Mutating a minibinder against an aldehyde-activating protein

The target is an aldehyde-activating protein from Alphaproteobacteria.

Target sequence: MTGKCLCGEASVTIDAKPEFINDCNCSLCRKAGGAWGYFPSASVQTSGKTFSISRPDKNPPSVEIHSCETCATTTHWVLTKSFKDQNPSVDQMGVNMRLFDPDELEGVEVRFPNGKDWVGEGPFGYRRTALTISGSTPW

Starting binder: QPLLEGLTLKQYALVYLAVEQGESPEEVAKKAKKAAKGAKKYTPSEAREYLGMALMNPNAPDDDEDQ

In silico complex, binder last:
């Protein structure tokens, strides 16, 4: 399945829908407009030109957020070089599940963690009960 | 939903290696005892979620292995 940015120039292709979508309310996720499916990098194909940023209030940053170079739609994140240098075997990336038509996401759980109030270690809470995407319970 | 034992970014990465990527709990335990306990407790879904959350959080990464 393939999700495209607004202008269609950048795209992300995945083999299957994720088990769940992470709809976090932290400042990065809210301001980038990203809600993530998590994947091993080998299962994700990206196309088109993107620019990347890392959150300036985390030093060193752990991820780079990619957005379409033309229309700025957020597409995916990857681990930073610095994080991979310290954690060379770790393989996880995020795909912005907002790239996909809602009809393609039927049956996927959406989780709503409270990243805004999380101190960065220990348990985090949820701001809402999870939902399963359907025509009667849209995301 | 089970309550999750609190871990740092480095420790969530070690849990993810064990649960999702097949690294042995023995190798994880050499690096962090809390992560080895997490690797025996957490499901793949939890490991994906918690590492994803820890990667995004703005607080400085914790470099301590067993703190």
């Amino acid at each position: 399945m393939t999700g495209k940015c607004l202008c269609g120039e950048a795209s992300v292709t995945i083999d299957a829908k994720p088990e769940f979508i992470n709809d976090c309310n932290c400042s990065l996720c809210r301001k980038a407009g990203g809600a993530w499916g998590y994947f091993p990098s080998a299962s994700v194909q990206t196309s088109g030109k993107t620019f990347s940023i890392s959150r300036p209030d985390k030093n060193p940053p752990s991820v780079e957020i990619h957005s379409c170079e033309t229309c700025a739609t957020t597409t995916h994140w990857v681990l930073t070089k610095s994080f991979k240098d310290q954690n060379p075997s770790v393989d996880q990336m995020g795909v912005n599940m907002r790239l996909f038509d809602p009809d393609e996401l039927e049956g996927v759980e959406v989780r709503f963690p409270n990243g805004k109030d999380w101190v960065g270690e220990g348990p985090f809470g949820y701001r809402r009960t999870a939902l399963t995407i359907s025509g009667s319970t849209p995301w | 939903q089970p309550l999750l034992e609190g871990l740092t970014l480095k420790q969530y990465a070690l849990v993810y290696l064990a649960v999702e990527q097949g690294e042995s709990p023995e190798e994880v335990a050499k690096k962090a005892k809390k992560a080895a306990k997490g690797a025996k407790k957490y499901t793949p879904s939890e490991a994906r979620e918690y590492l994803g959350m820890a990667l995004m959080n703005p607080n400085a990464p914790d470099d301590d292995e067993d703190q």

All structures and binding changes here are computed predictions, not laboratory measurements.

The first mutant is Q1N+L4F+Y16E+Y50M. In the parent, Tyr16 lies against target Val90, Asp91 and Gln92, and Tyr50 against target Phe124. The mutant is predicted to bind much worse. Met50 still reaches Phe124, but Glu16 holds nothing steadily, so losing the ring at position 16 is a plausible cause.

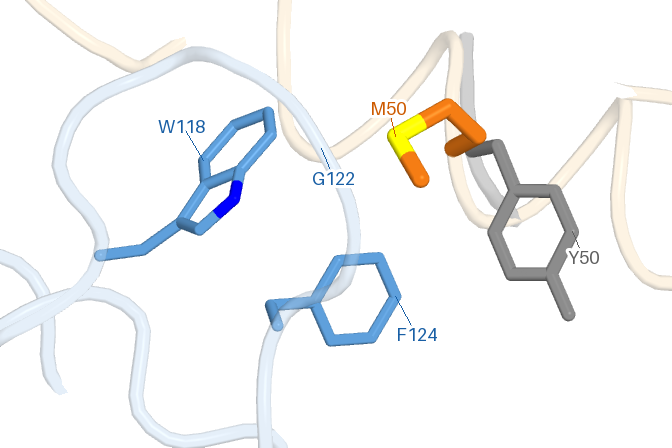
Y50M, with the old side chain gray, the new one orange, and target Trp118, Gly122 and Phe124 blue. Here and below, any dashes link polar atoms that lie close in one sampled model; the text counts only contacts that most of the models share.

L9V+E49R+G52Y+P61E alters Leu9, which touches target Phe83, Glu49, which pairs with target Arg111, and Gly52, which grazes target Tyr38 and Gln92. Predicted binding is much worse, and the binder cannot be placed reliably. Charge repulsion at 49 and crowding at 52 are reasonable guesses.

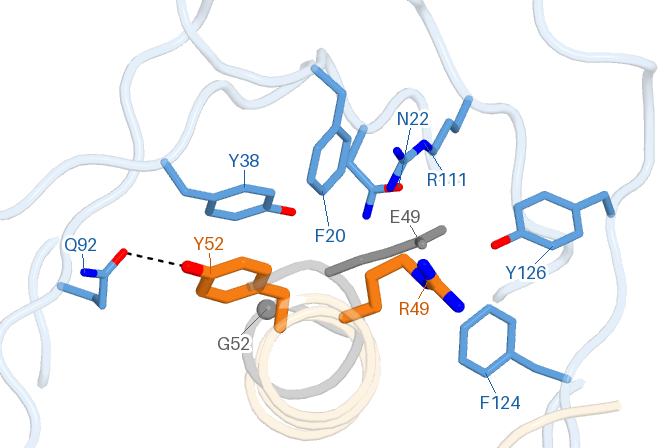
E49R and G52Y with target Tyr38, Gln92 and Arg111.

L4A+E49Q+N59D neutralizes that same Glu49 and changes two loop residues that only brush the target. It is predicted to bind worse. Gln49 trades the salt bridge for hydrogen bonds to target Asn22 and Arg111, while binder Tyr16, Gln21 and Arg48 lose contacts. No single culprit stands out.

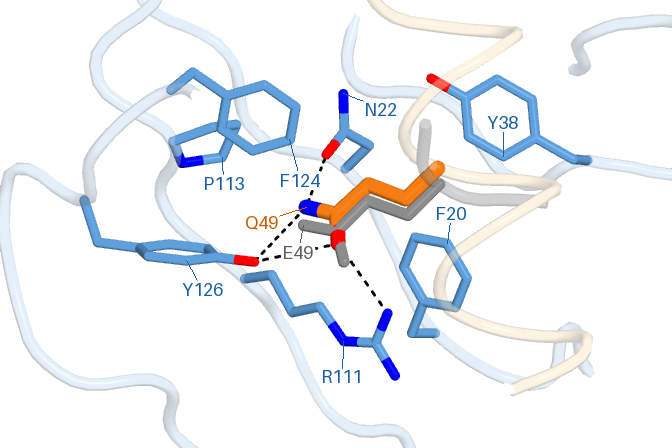
E49Q with target Asn22, Arg111 and Tyr126.

L4A+A18T+E49Q repeats two of those mutations and adds one at Ala18, away from the interface. This combination is predicted to bind better and becomes the parent. Gln49 bonds as in the previous mutant, while binder Tyr12 gains a hydrogen bond to the target's Gly122 backbone and Tyr50 reaches target Pro123. Since both mutants carry L4A+E49Q, the difference lies in adding A18T, omitting N59D, or both.

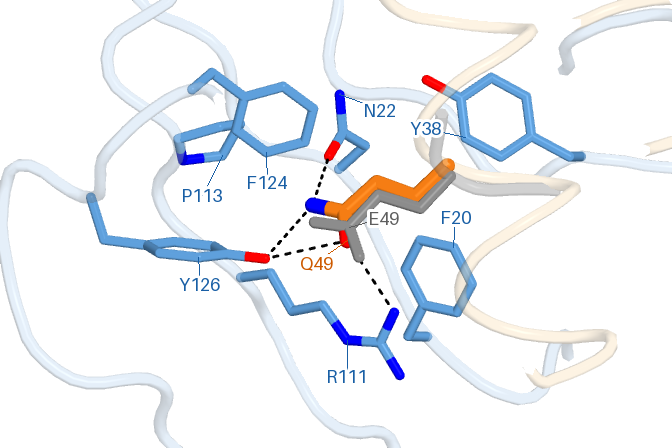
E49Q among target Phe20, Asn22, Arg111 and Phe124.

K10N+Q49W+P58Y puts aromatic rings in place of the hydrogen-bonding Gln49 and of Pro58, which rests on target Arg55 and Asp57. The prediction is worse binding. Both rings make broad contact, but Trp49 lacks the hydrogen bonds to target Asn22 and Arg111, and binder Tyr16 and Gln21 lose contacts at target Asp91. The added bulk may shift the binder.

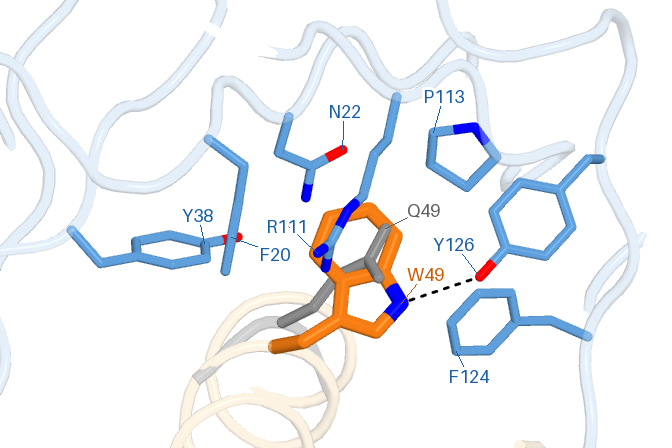
Q49W with target Phe20, Asn22, Arg111 and Pro113.

In V15I+A32S+K41N+N59D, only binder Asn59 starts out touching the target, lightly, at Trp118 through Gly120. The mutant is predicted to bind better, and all four mutations are kept. Binder Asp59 now lies against target Asp57 and Lys58, hydrogen bonding to the backbones of target Asp57 and Asn59. That may anchor the loop, although N59D made no such bonds in its earlier appearance.

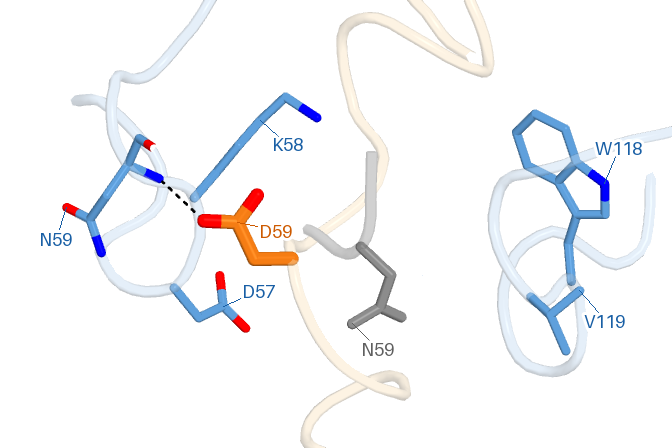
N59D with target Asp57, Lys58 and Asn59.

Y16F+E20V+Q49E+D59N reverts the hydrogen-bonding Gln49 and Asp59 and removes the hydroxyl from Tyr16, which bonds to the target's Asp91 backbone. Predicted binding is about the same, so the parent stays. Phe16 keeps the packing, Glu49 regains its salt bridge, and binder Asn59 loses the backbone bonds. Unless these effects cancel, the ring at 16 matters more than its hydroxyl, and neither Gln49 nor Asp59 is essential.

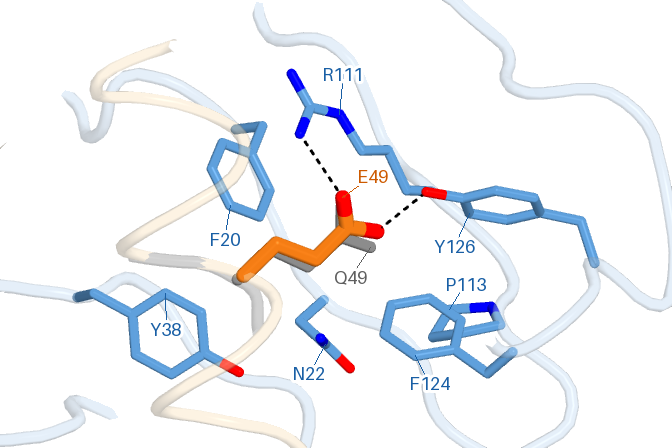
Q49E with target Asn22, Arg111 and Tyr126.

T8Y+Q49I+L51H+M53G changes Gln49 along with Thr8, on target Glu121, Leu51, on target Gln92, and Met53, which nestles among target Cys24, Pro113, Trp118 and Phe124. It is predicted to bind much worse, with no trustworthy arrangement of the complex. Glycine would leave the methionine's hydrophobic site empty and isoleucine cannot replace glutamine's hydrogen bonds, so either could contribute.

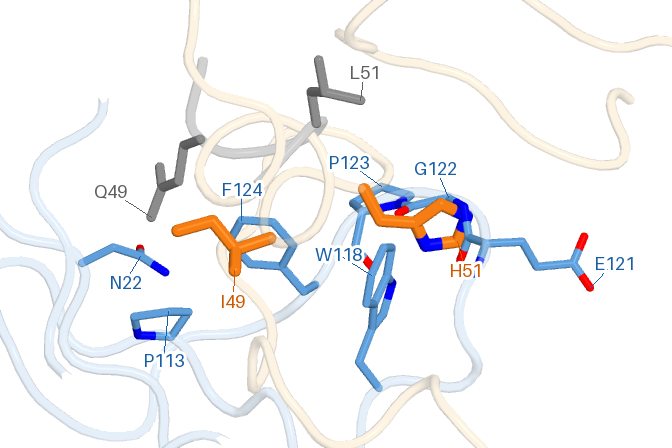
Q49I and L51H laid onto the parent's pose, with target Asn22, Pro113, Trp118 and Phe124.

L9Y+L51H+L55Y+P58Y replaces four contacting residues, including Leu55, which sits against target Val63, Trp77, Leu79 and Phe83. Binding is predicted to be much worse. Tyr55 occupies the same patch and His51 hydrogen bonds to target Gln92, but binder Ala54 and Tyr16 lose contacts. Perhaps the larger side chains fit only by displacing other parts of the binder.

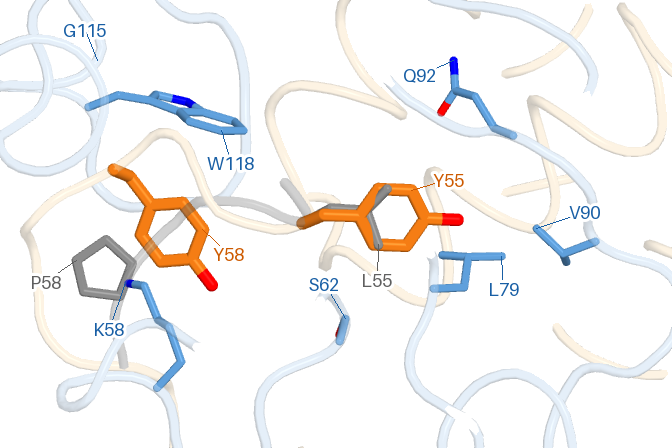
L55Y and P58Y with target Lys58, Ser62, Leu79 and Trp118.

Next is L3R+V28A+S45K+A54Y. Leu3 touches target Pro123, Ser45 hydrogen bonds to target Glu19 and Arg111, and Ala54 meets target Trp118. The mutant is predicted to bind much worse. Lys45 finds a salt bridge with target Glu109 but brings its positive charge close to Arg111, and neither Tyr54 nor Tyr12 of the binder now packs against Trp118. Both repulsion and lost packing may count.

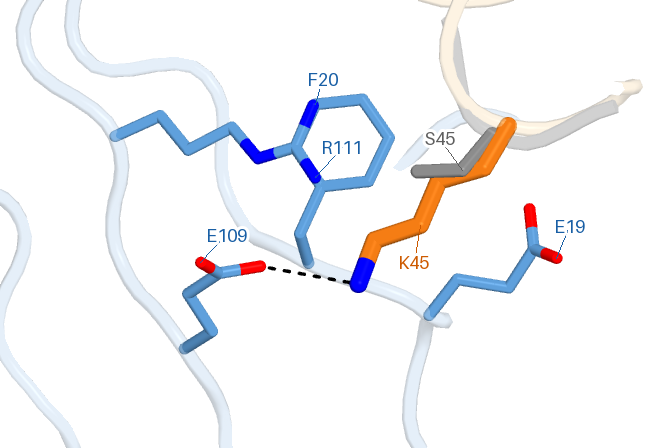
S45K with target Glu19, Phe20, Glu109 and Arg111.

L3I+Y12F+A13L+Y50F removes the hydroxyls of Tyr12 and Tyr50, residues that bond to the target backbone at Gly122 and Phe124, respectively. Much worse binding is predicted. Phe50 keeps only its packing against Phe124, and Phe12 has no lasting contact. The hydroxyls probably help hold this target loop, though Leu13 also takes over from binder Leu9 at target Phe83.

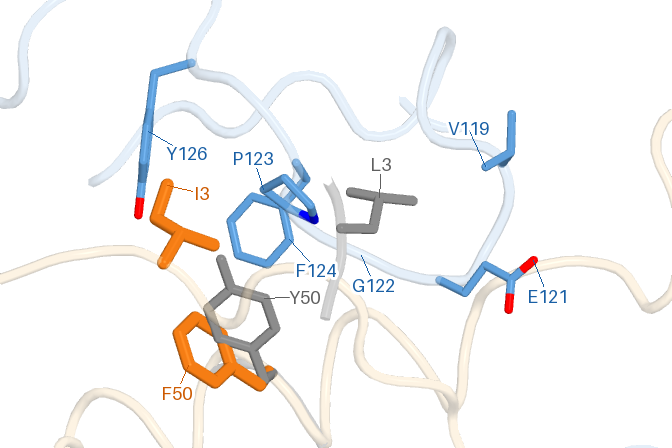
Y50F and L3I with target Gly122, Pro123 and Phe124.

In L7P+E20V+E27K+D64E, the residues with contacts are Leu7, bonded backbone to backbone with target Gly122, and Asp64, paired with target Arg30. This mutant is predicted to bind better and becomes the parent. Pro7 keeps the backbone bond, while Glu64 gives up the salt bridge. The contacts do not explain the gain, though proline may stiffen the loop in a useful shape.

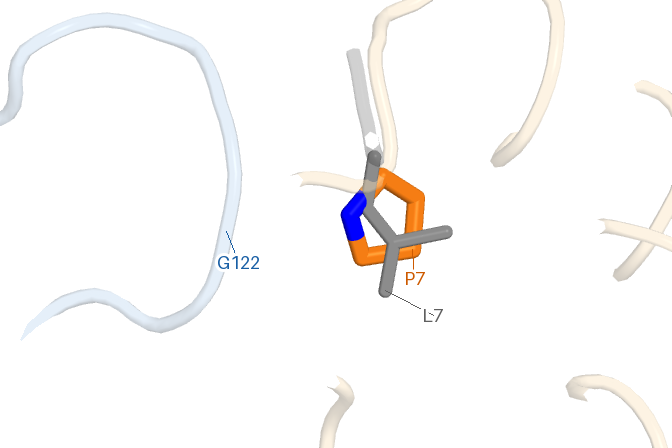
L7P with target Gly122.

Q21E+Q49V+M56I+D63S alters Gln49 again, plus Gln21, which bonds to the target backbone at Ser89 and Asp91, and Met56, which lies among target Leu28, Trp36, Val63 and Trp77. It is predicted to bind much worse. Glu21 keeps only the Asp91 bond, Val49 loses its hydrogen bonds to the target, and Ile56 falls short of Val63. These losses probably add up.

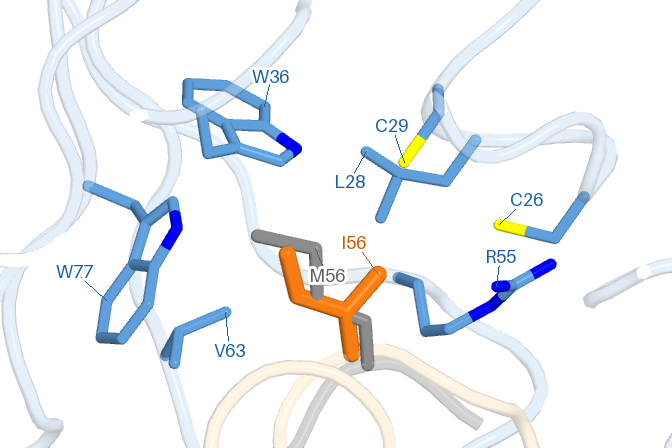
M56I with target Leu28, Trp36, Val63 and Trp77.

G6Y+S45Y+R48F+L55V replaces Ser45 and Arg48, both partners of target Glu19, and shortens Leu55 in its hydrophobic patch. The prediction is much worse binding. Tyr45 still bonds to Glu19 but not to target Arg111, Phe48 cannot form the salt bridge, and Val55 misses target Leu79. The new aromatic packing apparently does not compensate.

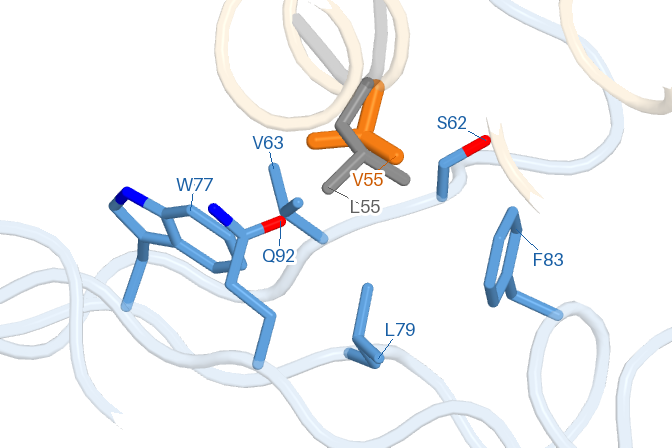
L55V with target Val63, Trp77, Leu79 and Phe83.

L3I+S45D+R48E+N57F makes those two partners of Glu19 acidic and replaces Asn57, which bonds to the target's Trp118 backbone. This one is predicted to bind worse. Asp45 gains a salt bridge with target Arg111, but Glu48 loses the one with Glu19 and Phe57 loses the Trp118 bond, which may outweigh it.

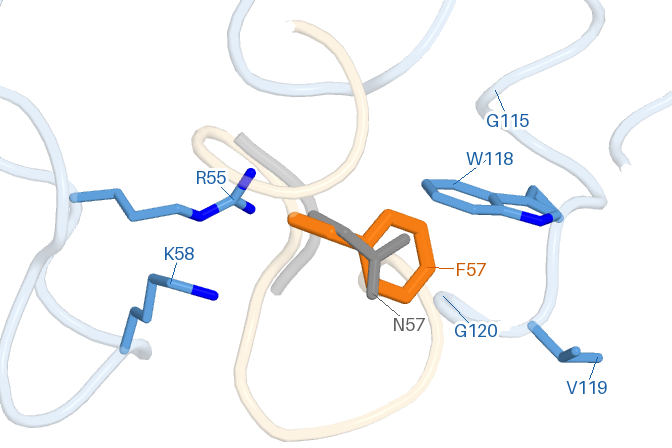
N57F with target Lys58, Trp118 and Gly120.

Y12M+A13E+L17R changes the first helix, where Tyr12 holds target Trp118 and Gly122, Ala13 grazes target Phe83, and Leu17 rests on target Ser89 and Val90. Predicted binding is much worse. Arg17 keeps the leucine's contacts, but Met12 makes no steady ones and binder Leu9 leaves Phe83. As with Y12F, losing the tyrosine is a likely contributor, although both mutants also enlarge Ala13.

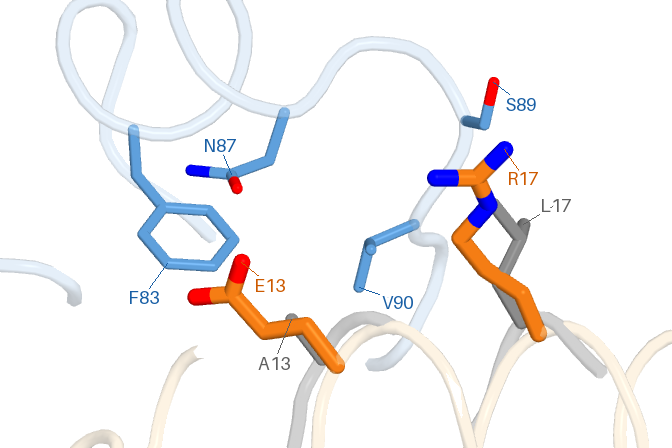
L17R and A13E with target Phe83, Asn87, Ser89 and Val90.

The best design combines L4A+A18T+E49Q, V15I+A32S+K41N+N59D and L7P+E20V+E27K+D64E. It is predicted to bind much better than the starting binder, with a confidently modelled interface.

Final binder: QPLAEGPTLKQYALIYLTVVQGESPEKVAKKSKKAAKGAKNYTPSEARQYLGMALMNPDAPDDEEDQ

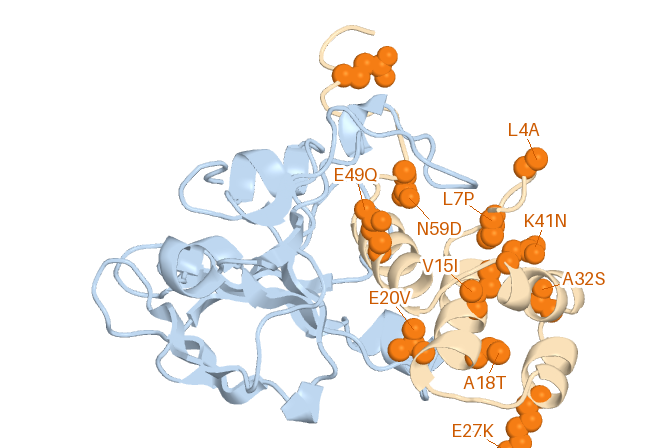
The final complex, with the target pale blue, the binder pale orange, and side chains that differ from the start as orange spheres.

The predictions favor a binder whose fourth helix supplies a hydrophobic center: Met53 against target Trp118 and Phe124, a small Ala54, and Leu55 and Met56 around target Val63 and Trp77. Beside it they favor polar partners for target Glu19 and Arg111, namely Ser45, Arg48, and glutamine or glutamate at 49. The binder's first helix appears to need Tyr12, an aromatic ring at 16 and Gln21, while its Tyr50 and Asn57 help hold the target loop from Trp118 to Phe124.

Because mutations always came in groups, each preference is an inference. The predicted gains come from peripheral or conservative changes that leave the center intact. The changes to avoid are shrinking the central hydrophobic residues, crowding the fourth helix and following loop with new aromatic rings, and placing positive charge beside target Arg111.